R20 is the residue to notice first in this site. It puts a positive charge at one end of a target strand whose next residues, L21, L22, I23 and A24, are all nonpolar. Beside that strand lie a helix offering L9, I12 and L13, and a loop running from D51 through A52 and C53 to A56. The target is a bacterial cysteine hydrolase, and the sequence used may be only one of its domains.

Target: MSAFYATSLEAILRANKIDRLLIAGVSSSWAVHSAVRDAHDRDYEVVVVEDACAAASEEEHLAAMRLMAHITHVTTSHAVGEL

The binder is a minibinder of 85 residues. Its third strand (residues 62 to 68) paired with the target strand through backbone hydrogen bonds, its second helix lay over the D51 loop, and F82 on its last helix reached the target's V26, A54 and A55.

Starting design: MKIISKKEFDKIVKKYSKKGKVSRRVFKNMKRVYESLGGPPVFFDKKTNIFLFFQSKGGKKLALIHVNPAFSKKNYELDKIFFSQ

This is the structural model for those sequences.
Amino acid sequence: MSAFYATSLEAILRANKIDRLLIAGVSSSWAVHSAVRDAHDRDYEVVVVEDACAAASEEEHLAAMRLMAHITHVTTSHAVGEL
Amino acid sequence: MKIISKKEFDKIVKKYSKKGKVSRRVFKNMKRVYESLGGPPVFFDKKTNIFLFFQSKGGKKLALIHVNPAFSKKNYELDKIFFSQ
């Protein structure tokens, strides 16, 4: 029916011709990991900013980073300026 | 998603930084990324708690997405587990 969405994240990204997507937030194993996989599947160059992410535990966070490192580059907030 | 002022952005960061030590680290580091990108305009979607800001660098266009459903009503259980510490 409508070609338009209330939250138009992908539409905004495409309209601005974004090549690289830095992803951060909470939680590392849920919303962050889902966004990383979605962005990877859409052929964005994906970077995760690991120290701007967190999970319910450090163990869960590190596990999520380990899995995401297979399909993305993992960096820190201090290193972002070097991209 | 709408552009918010730097004042509004700072208020939101401060609000979430008060939720606990882990939340403070996450939002502090997000703000560091924002500053390293030159303080670009901040887009915020209140329904999803997504921040978006982007910049063009060296012919490449990049964006930061900060996802935070832990503060949404849909993810109250995750918020309870994650930020109660």
């Amino acid at each position: 029916m409508s070609a338009f969405y209330a939250t138009s994240l992908e539409a905004i990204l495409r309209a601005n011709k974004i090549d690289r997507l830095l992803i951060a937030g909470v939680s590392s194993s849920w919303a962050v990991h889902s966004a990383v996989r979605d962005a990877h599947d859409r052929d964005y160059e994906v970077v995760v900013v690991e120290d701007a992410c967190a999970a319910a535990s450090e163990e869960e966070h590190l596990a999520a980073m380990r899995l995401m490192a297979h399909i993305t580059h993992v960096t820190t907030s201090h290193a972002v300026g070097e991209l | 998603m709408k552009i918010i002022s730097k004042k509004e952005f700072d208020k939101i960061v401060k609000k979430y930084s008060k939720k606990g030590k882990v939340s403070r680290r996450v939002f502090k580091n997000m703000k560091r990324v924002y500053e390293s990108l030159g303080g670009p305009p901040v887009f915020f979607d209140k329904k999803t708690n997504i921040f978006l800001f982007f910049q063009s660098k060296g012919g490449k266009k990049l964006a930061l997405i900060h996802v935070n459903p832990a503060f949404s009503k849909k993810n109250y259980e995750l918020d309870k587990i994650f930020f109660s510490q």

Every structure and every binding effect described here was predicted by computer, not measured. Each mutant was compared with the parent, the best design so far.

### V22I/H66F

The first mutant carried two replacements. The binder's V22, on helix 2, made only marginal contact with the target's A54. H66, on strand 3, rested against G25.

If V22I/H66F were engineered into this binder, the target was predicted to find it a looser partner, so the parent stayed. I22 now touched the target's V26 and F66 touched A24, but R25 of the binder lost its hydrogen bond to the backbone of C53. That loss may have mattered; the pair cannot say which replacement was responsible.

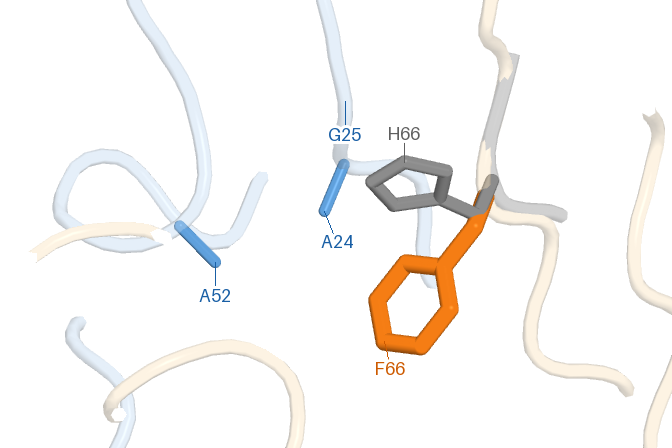
Close-up of H66F beside the target's A24, G25 and A52, with the old side chain in gray, the new one in orange and the target in blue. The close-ups each come from a single predicted structure, whose polar contacts are dashed; the text goes by what most predictions agree on, which may be fewer bonds.

### M1V/L37K

M1, in the binder's opening loop, sat against I12 of the target helix. L37, on helix 2, lay at the margin of the interface near V80.

In the M1V/L37K variant, the binder's predicted hold on the target was much weaker, and the parent was kept. V1 still met I12. K37 touched L22 and V80 and hydrogen-bonded to the backbone of V80, yet R25 again lost its bond to C53 and N29 its contact with S77. A likely cost was placing a charge beside nonpolar L22 and V80, though the shorter V1 may have contributed.

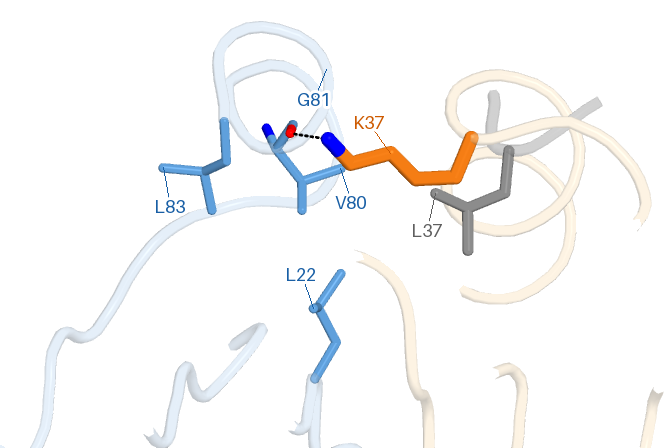
Close-up of L37K with the target's L22, V80, G81 and L83.

### V26L

The binder's own V26, on helix 2, touched the target's V26, A52 and C53. Leucine is nonpolar too, but slightly larger.

The affinity of the V26L variant, set against the parent, was predicted to come out far behind, and valine stayed. L26 kept A52 and C53 but lost the target's V26, while R25 lost its bond to C53 and N29 its contact with S77. With polarity unchanged, the extra size was probably the problem.

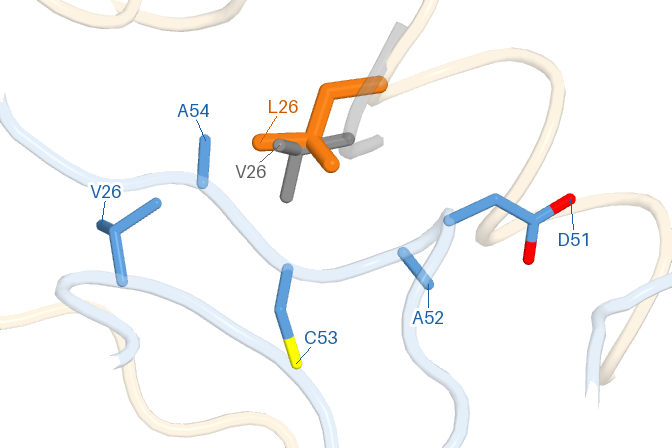
Close-up of V26L with the target's V26, D51, A52, C53 and A54.

### L62R

L62 opened the binder's third strand, touching R20 and L22. The replacement put an arginine there.

Against the parent, the L62R variant was predicted to lose on affinity, and it was not carried forward. R62 still touched both residues and gained a hydrogen bond to the backbone of L83. It also brought a second positive charge close to R20, and that repulsion probably outweighed the new bond.

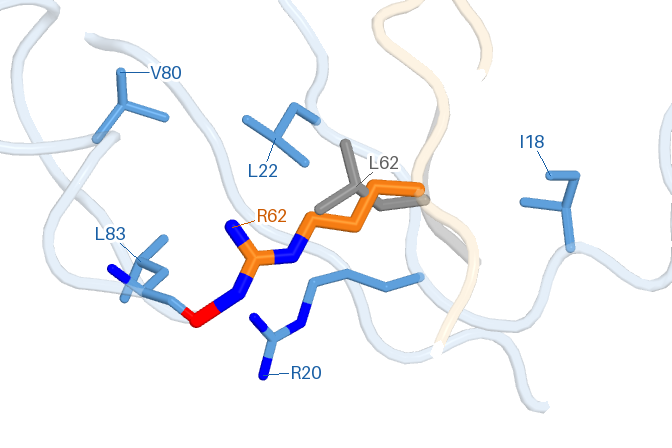
Close-up of L62R with the target's I18, R20, L22, V80 and L83.

### H66F

Here the histidine replacement from the first mutant was made alone, with V22 left in place. H66 still rested against G25 in the parent.

If H66F were engineered into this binder by itself, the target was expected to find it a looser partner, so histidine stayed. F66 touched both A24 and G25, and K57 picked up L83, while F82 lost the target's V26. The contacts do not clearly explain the result, but they show that a larger aromatic surface was not enough here.

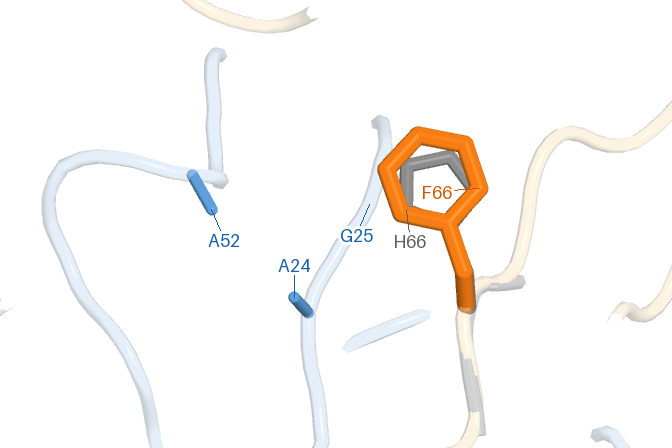
Close-up of H66F, made alone, with the target's A24, G25 and A52.

### N29Y

N29, on helix 2, hydrogen-bonded to the backbone of D51 and also touched D51, A52 and S77. Tyrosine is larger and aromatic but keeps a polar group.

In the N29Y variant, the binder's computed hold on the target was much weaker, and the parent was unchanged. Y29 touched A24, A52 and S77, but the hydrogen bond to D51 was gone, and R32 lost its bond to H78. The likeliest reason is that the added bulk did not repay the lost polar contacts.

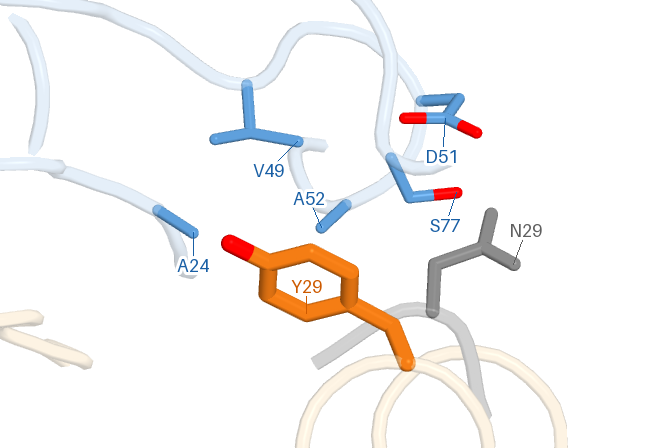
Close-up of N29Y with the target's A24, V49, D51, A52 and S77.

### V67M/N68V

Two neighbors at the end of strand 3 changed together. V67 touched A31 and shared backbone hydrogen bonds with A24 and the target's V26. N68 touched that same V26.

The affinity of the V67M/N68V variant, set against the parent, was predicted to come out about even, and the parent was retained. M67 kept the backbone bonds and reached A3, V32 and A35 as well as A31, whereas V68 had no steady contact. One may have offset the other, or neither may have counted for much.

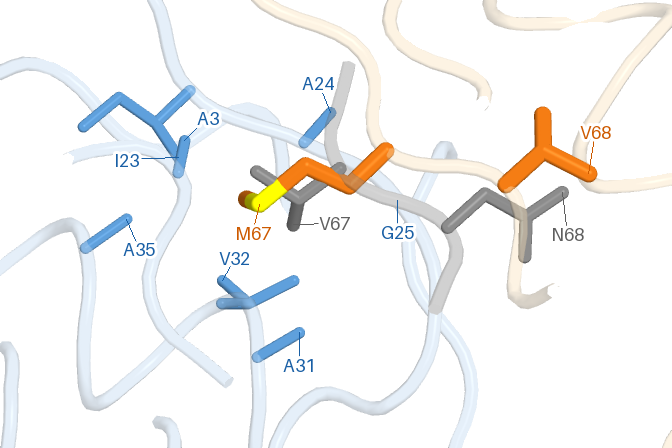
Close-up of V67M/N68V with the target's A3, I23, A24, G25, A31, V32 and A35.

### A63L

A63 sat in the middle of the strand pairing, sharing backbone hydrogen bonds with R20 and L22. Leucine added a much larger side chain.

Against the parent, the A63L variant was predicted to lose heavily on affinity, and alanine stayed. The backbone bonds survived and L63 touched L13 and L21, but R25 lost its hydrogen bonds to both D51 and C53. The extra bulk probably disturbed the fit elsewhere, at a cost greater than the new nonpolar contacts returned.

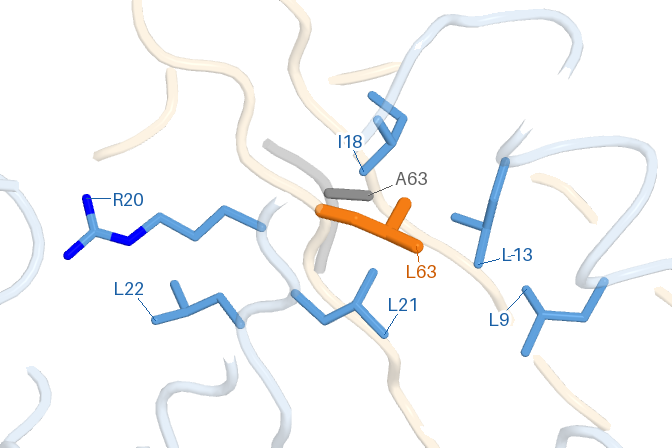
Close-up of A63L with the target's L9, L13, I18, R20, L21 and L22.

### L62I

This mutant returned to position 62, where leucine touched R20 and L22. Isoleucine has the same size and polarity, but branches closer to the backbone.

If L62I were engineered into this binder, the target was predicted to find it a tighter partner. The mutant became the new parent. I62 touched the same two residues, while K57 gained G81 and V67 gained G25. Since only shape had changed, the branched side chain probably suited this strand position better.

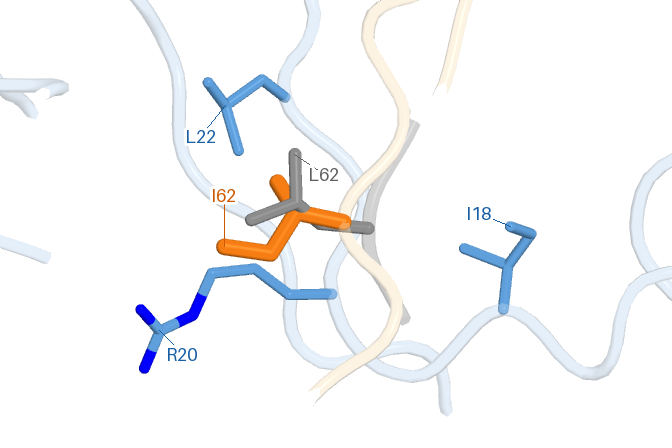
Close-up of L62I with the target's I18, R20 and L22.

### F54L/H66F

F54, on the binder's second strand, touched N16 and I18. H66 in the new parent met both A24 and G25. Both were replaced.

In the F54L/H66F variant, the binder's predicted hold on the target was weaker, so the L62I parent stood. L54 and F66 kept the contacts of the residues they replaced. Around them, R25 lost its bond to C53, and the binder's V26 lost C53 and the target's V26. H66F had already been unfavorable alone, so the part played by F54L is unclear.

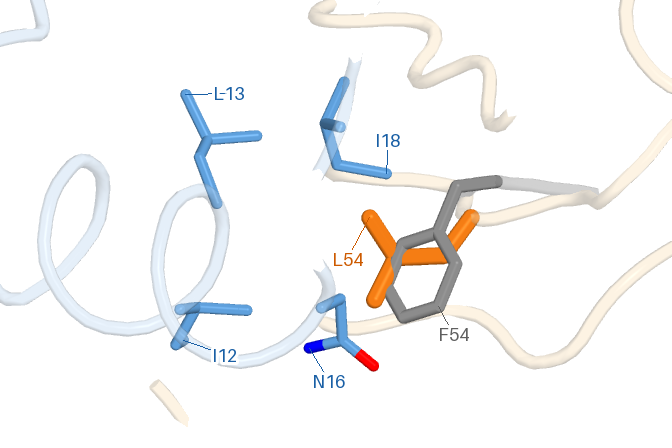
Close-up of F54L with the target's I12, L13, N16 and I18.

### N68A

N68 touched the target's V26 near the end of the strand pairing. Alanine removed most of its side chain, including the polar part.

The affinity of the N68A variant, set against the parent, was predicted to come out about even, and asparagine was kept. A68 made only slight contact with V26, and V67 lost G25 and V32. The asparagine side chain was probably contributing little.

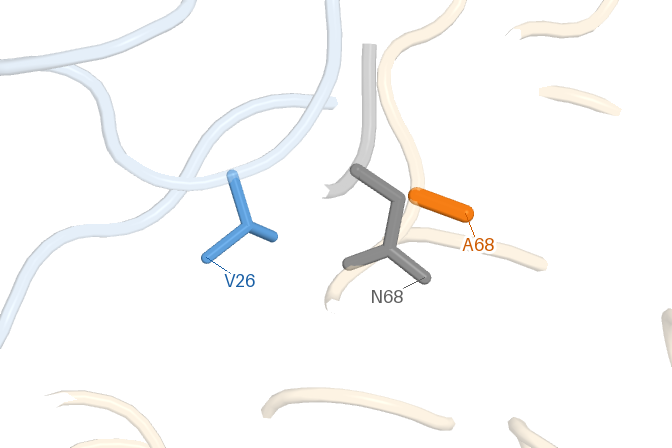
Close-up of N68A with the target's V26.

### H66F/E77K

H66 touched A24 and G25. E77, on helix 3, had no steady contact with the target, and its replacement reversed the charge.

Against the parent, the H66F/E77K variant was predicted to lose heavily on affinity, and it was dropped. F66 held the same contacts and K77 made none, while R25 again lost C53. Charge reversal at E77 may have added to the cost of H66F, but the contacts do not show how.

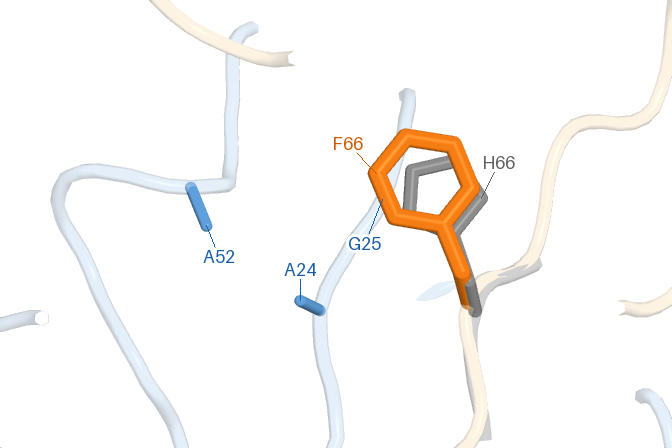
Close-up of H66F, made with E77K, showing the target's A24, G25 and A52.

### M1F/L64F

Two nonpolar residues were replaced by phenylalanine. M1 touched I12, and L64, on strand 3, touched L22.

If M1F/L64F were engineered into this binder, the target was predicted to find it a tighter partner, and the mutant became the new parent. F1 reached L9 as well as I12, and F64 reached A24 as well as L22. The larger aromatic rings probably covered more nonpolar surface, though the pair does not divide the credit.

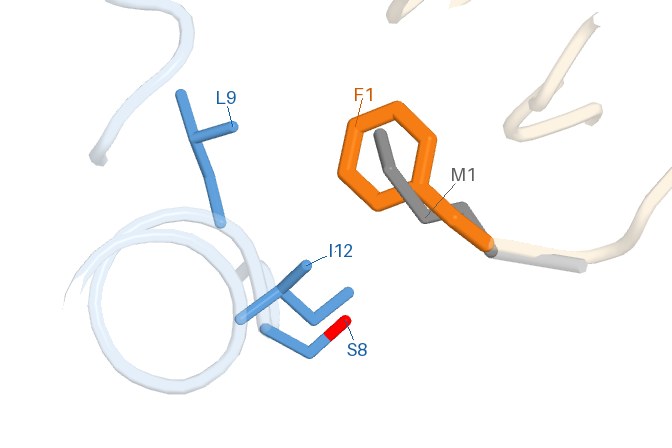
Close-up of M1F with the target's S8, L9 and I12.

### F64L/E77L

This mutant put leucine back at 64, where phenylalanine touched L22 and A24. It also replaced E77, still without a steady target contact, with leucine.

In the F64L/E77L variant, the binder's modelled hold on the target was much weaker, and the parent kept both residues. L64 lost A24, I65 lost I23, and L77 touched nothing. The smaller side chain at 64 probably explains part of the loss; the effect of E77L cannot be separated.

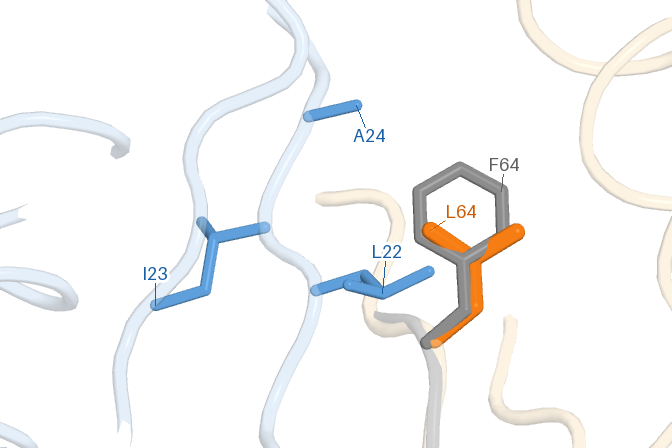
Close-up of F64L with the target's L22, I23 and A24.

### I65W

I65, at the center of strand 3, touched L9, L21 and I23 and shared backbone hydrogen bonds with L22 and A24. Tryptophan is far larger.

The affinity of the I65W variant, set against the parent, was predicted to come out far behind, and isoleucine stayed. The whole binder shifted. W65 hydrogen-bonded to the backbone of A52 and touched A24 and G25, but the old contacts and backbone bonds were lost. The ring system was probably too big for this position.

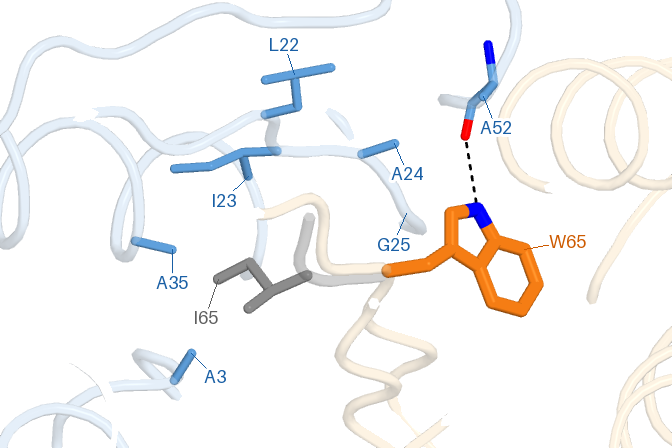
Close-up of I65W with the target's A3, L22, I23, A24, G25, A35 and A52.

### M30Q/I62V

M30, on helix 2, only grazed A52. I62 touched R20 and L22; valine keeps its branching but is smaller.

Against the parent, the M30Q/I62V variant was predicted to lose heavily on affinity, and neither replacement was kept. Q30 gained a hydrogen bond to the backbone of A52, and V62 held its old contacts, but R25 lost its bond to D51. The smaller V62 may have filled the site less well, though M30Q could equally be to blame.

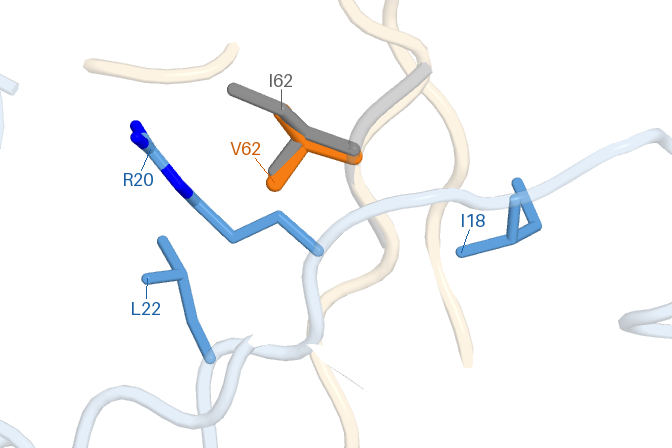
Close-up of I62V with the target's I18, R20 and L22.

### F1L/L52M

F1 touched L9 and I12, and L52, on the binder's second strand, touched L9. Both replacements stayed nonpolar.

If F1L/L52M were engineered into this binder, the target was expected to find it a looser partner, so the parent remained. L1 kept both contacts and its backbone hydrogen-bonded to S8, while M52 added I12. V33 lost V49. The loss of the aromatic ring at position 1 is a plausible cause, but L52M came with it.

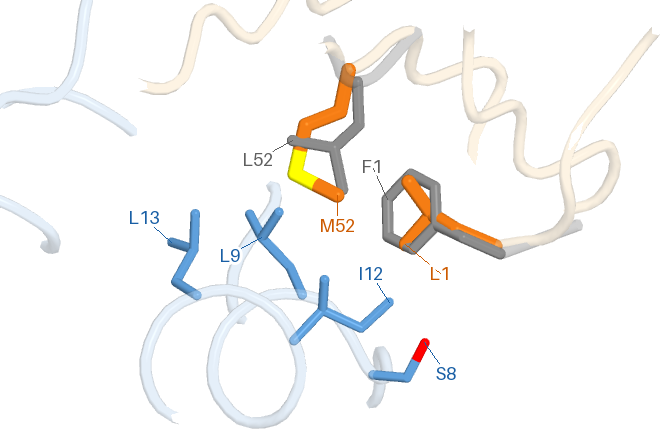
Close-up of F1L/L52M with the target's S8, L9, I12 and L13.

### V33R/F82Y

V33, on helix 2, touched V49, S77 and V80. F82, on helix 3, touched the target's V26 and A54.

In the V33R/F82Y variant, the binder's predicted hold on the target was weaker, and the parent was left as it was. Y82 gained a hydrogen bond to S27, but R33 barely met L22 and V80, and N29 lost D51 and S77 as contacts. A charge in place of a nonpolar residue at 33 was the likelier fault, though the two were not tested apart.

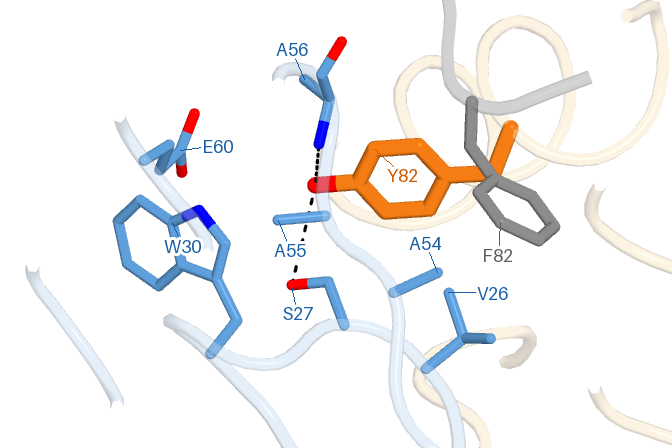
Close-up of F82Y with the target's V26, S27, W30, A54, A55, A56 and E60.

### The design that came through

The best design was the start plus L62I and M1F/L64F. It was predicted to bind far more strongly than the starting design.

Final design: FKIISKKEFDKIVKKYSKKGKVSRRVFKNMKRVYESLGGPPVFFDKKTNIFLFFQSKGGKKIAFIHVNPAFSKKNYELDKIFFSQ

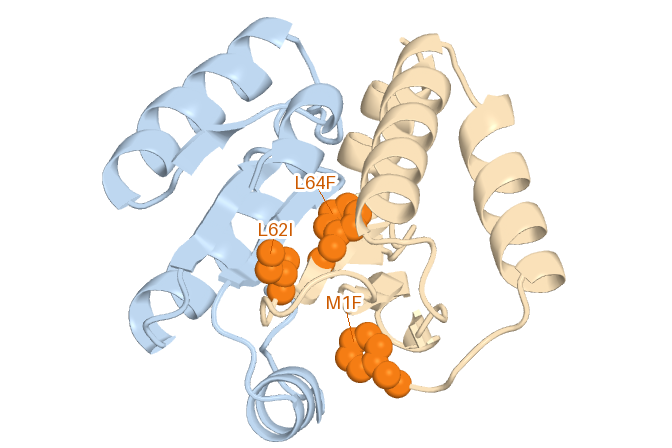
The whole final complex, with the target in pale blue, the binder in pale orange and the side chains that differ from the start as orange spheres.

### What this target wants from a binder

The predictions favor a strand laid along R20 to V26, with side chains matched to each position. Position 62 wants a branched, uncharged residue: isoleucine beat leucine, arginine lost beside R20, and valine fell well behind, though alongside M30Q. Position 63 should stay small, and 65 should stay isoleucine rather than tryptophan. Phenylalanine looks best at 64, over L22 and A24, and at 1, over L9 and I12, although those two gains arrived together and both reversals had company. Histidine should stay at 66, since phenylalanine lost there every time. Positions 67 and 68 appear tolerant.

On helix 2, the D51 loop calls for valine at 26 and asparagine at 29, whose side chain bonds to the D51 backbone. R25 is worth protecting too, as its bonds to D51 and C53 were often missing from weaker mutants. Positions 33 and 37 face nonpolar surface and are poor places for a positive charge, with the caution that both were tested in pairs. E77 is best left alone for now, even without a steady contact.

The broader lesson is that a new contact or hydrogen bond was no guarantee of a better prediction. What this site seems to reward is nonpolar side chains of the right size along the strand, polar ones kept at the D51 loop, and no added positive charge near R20.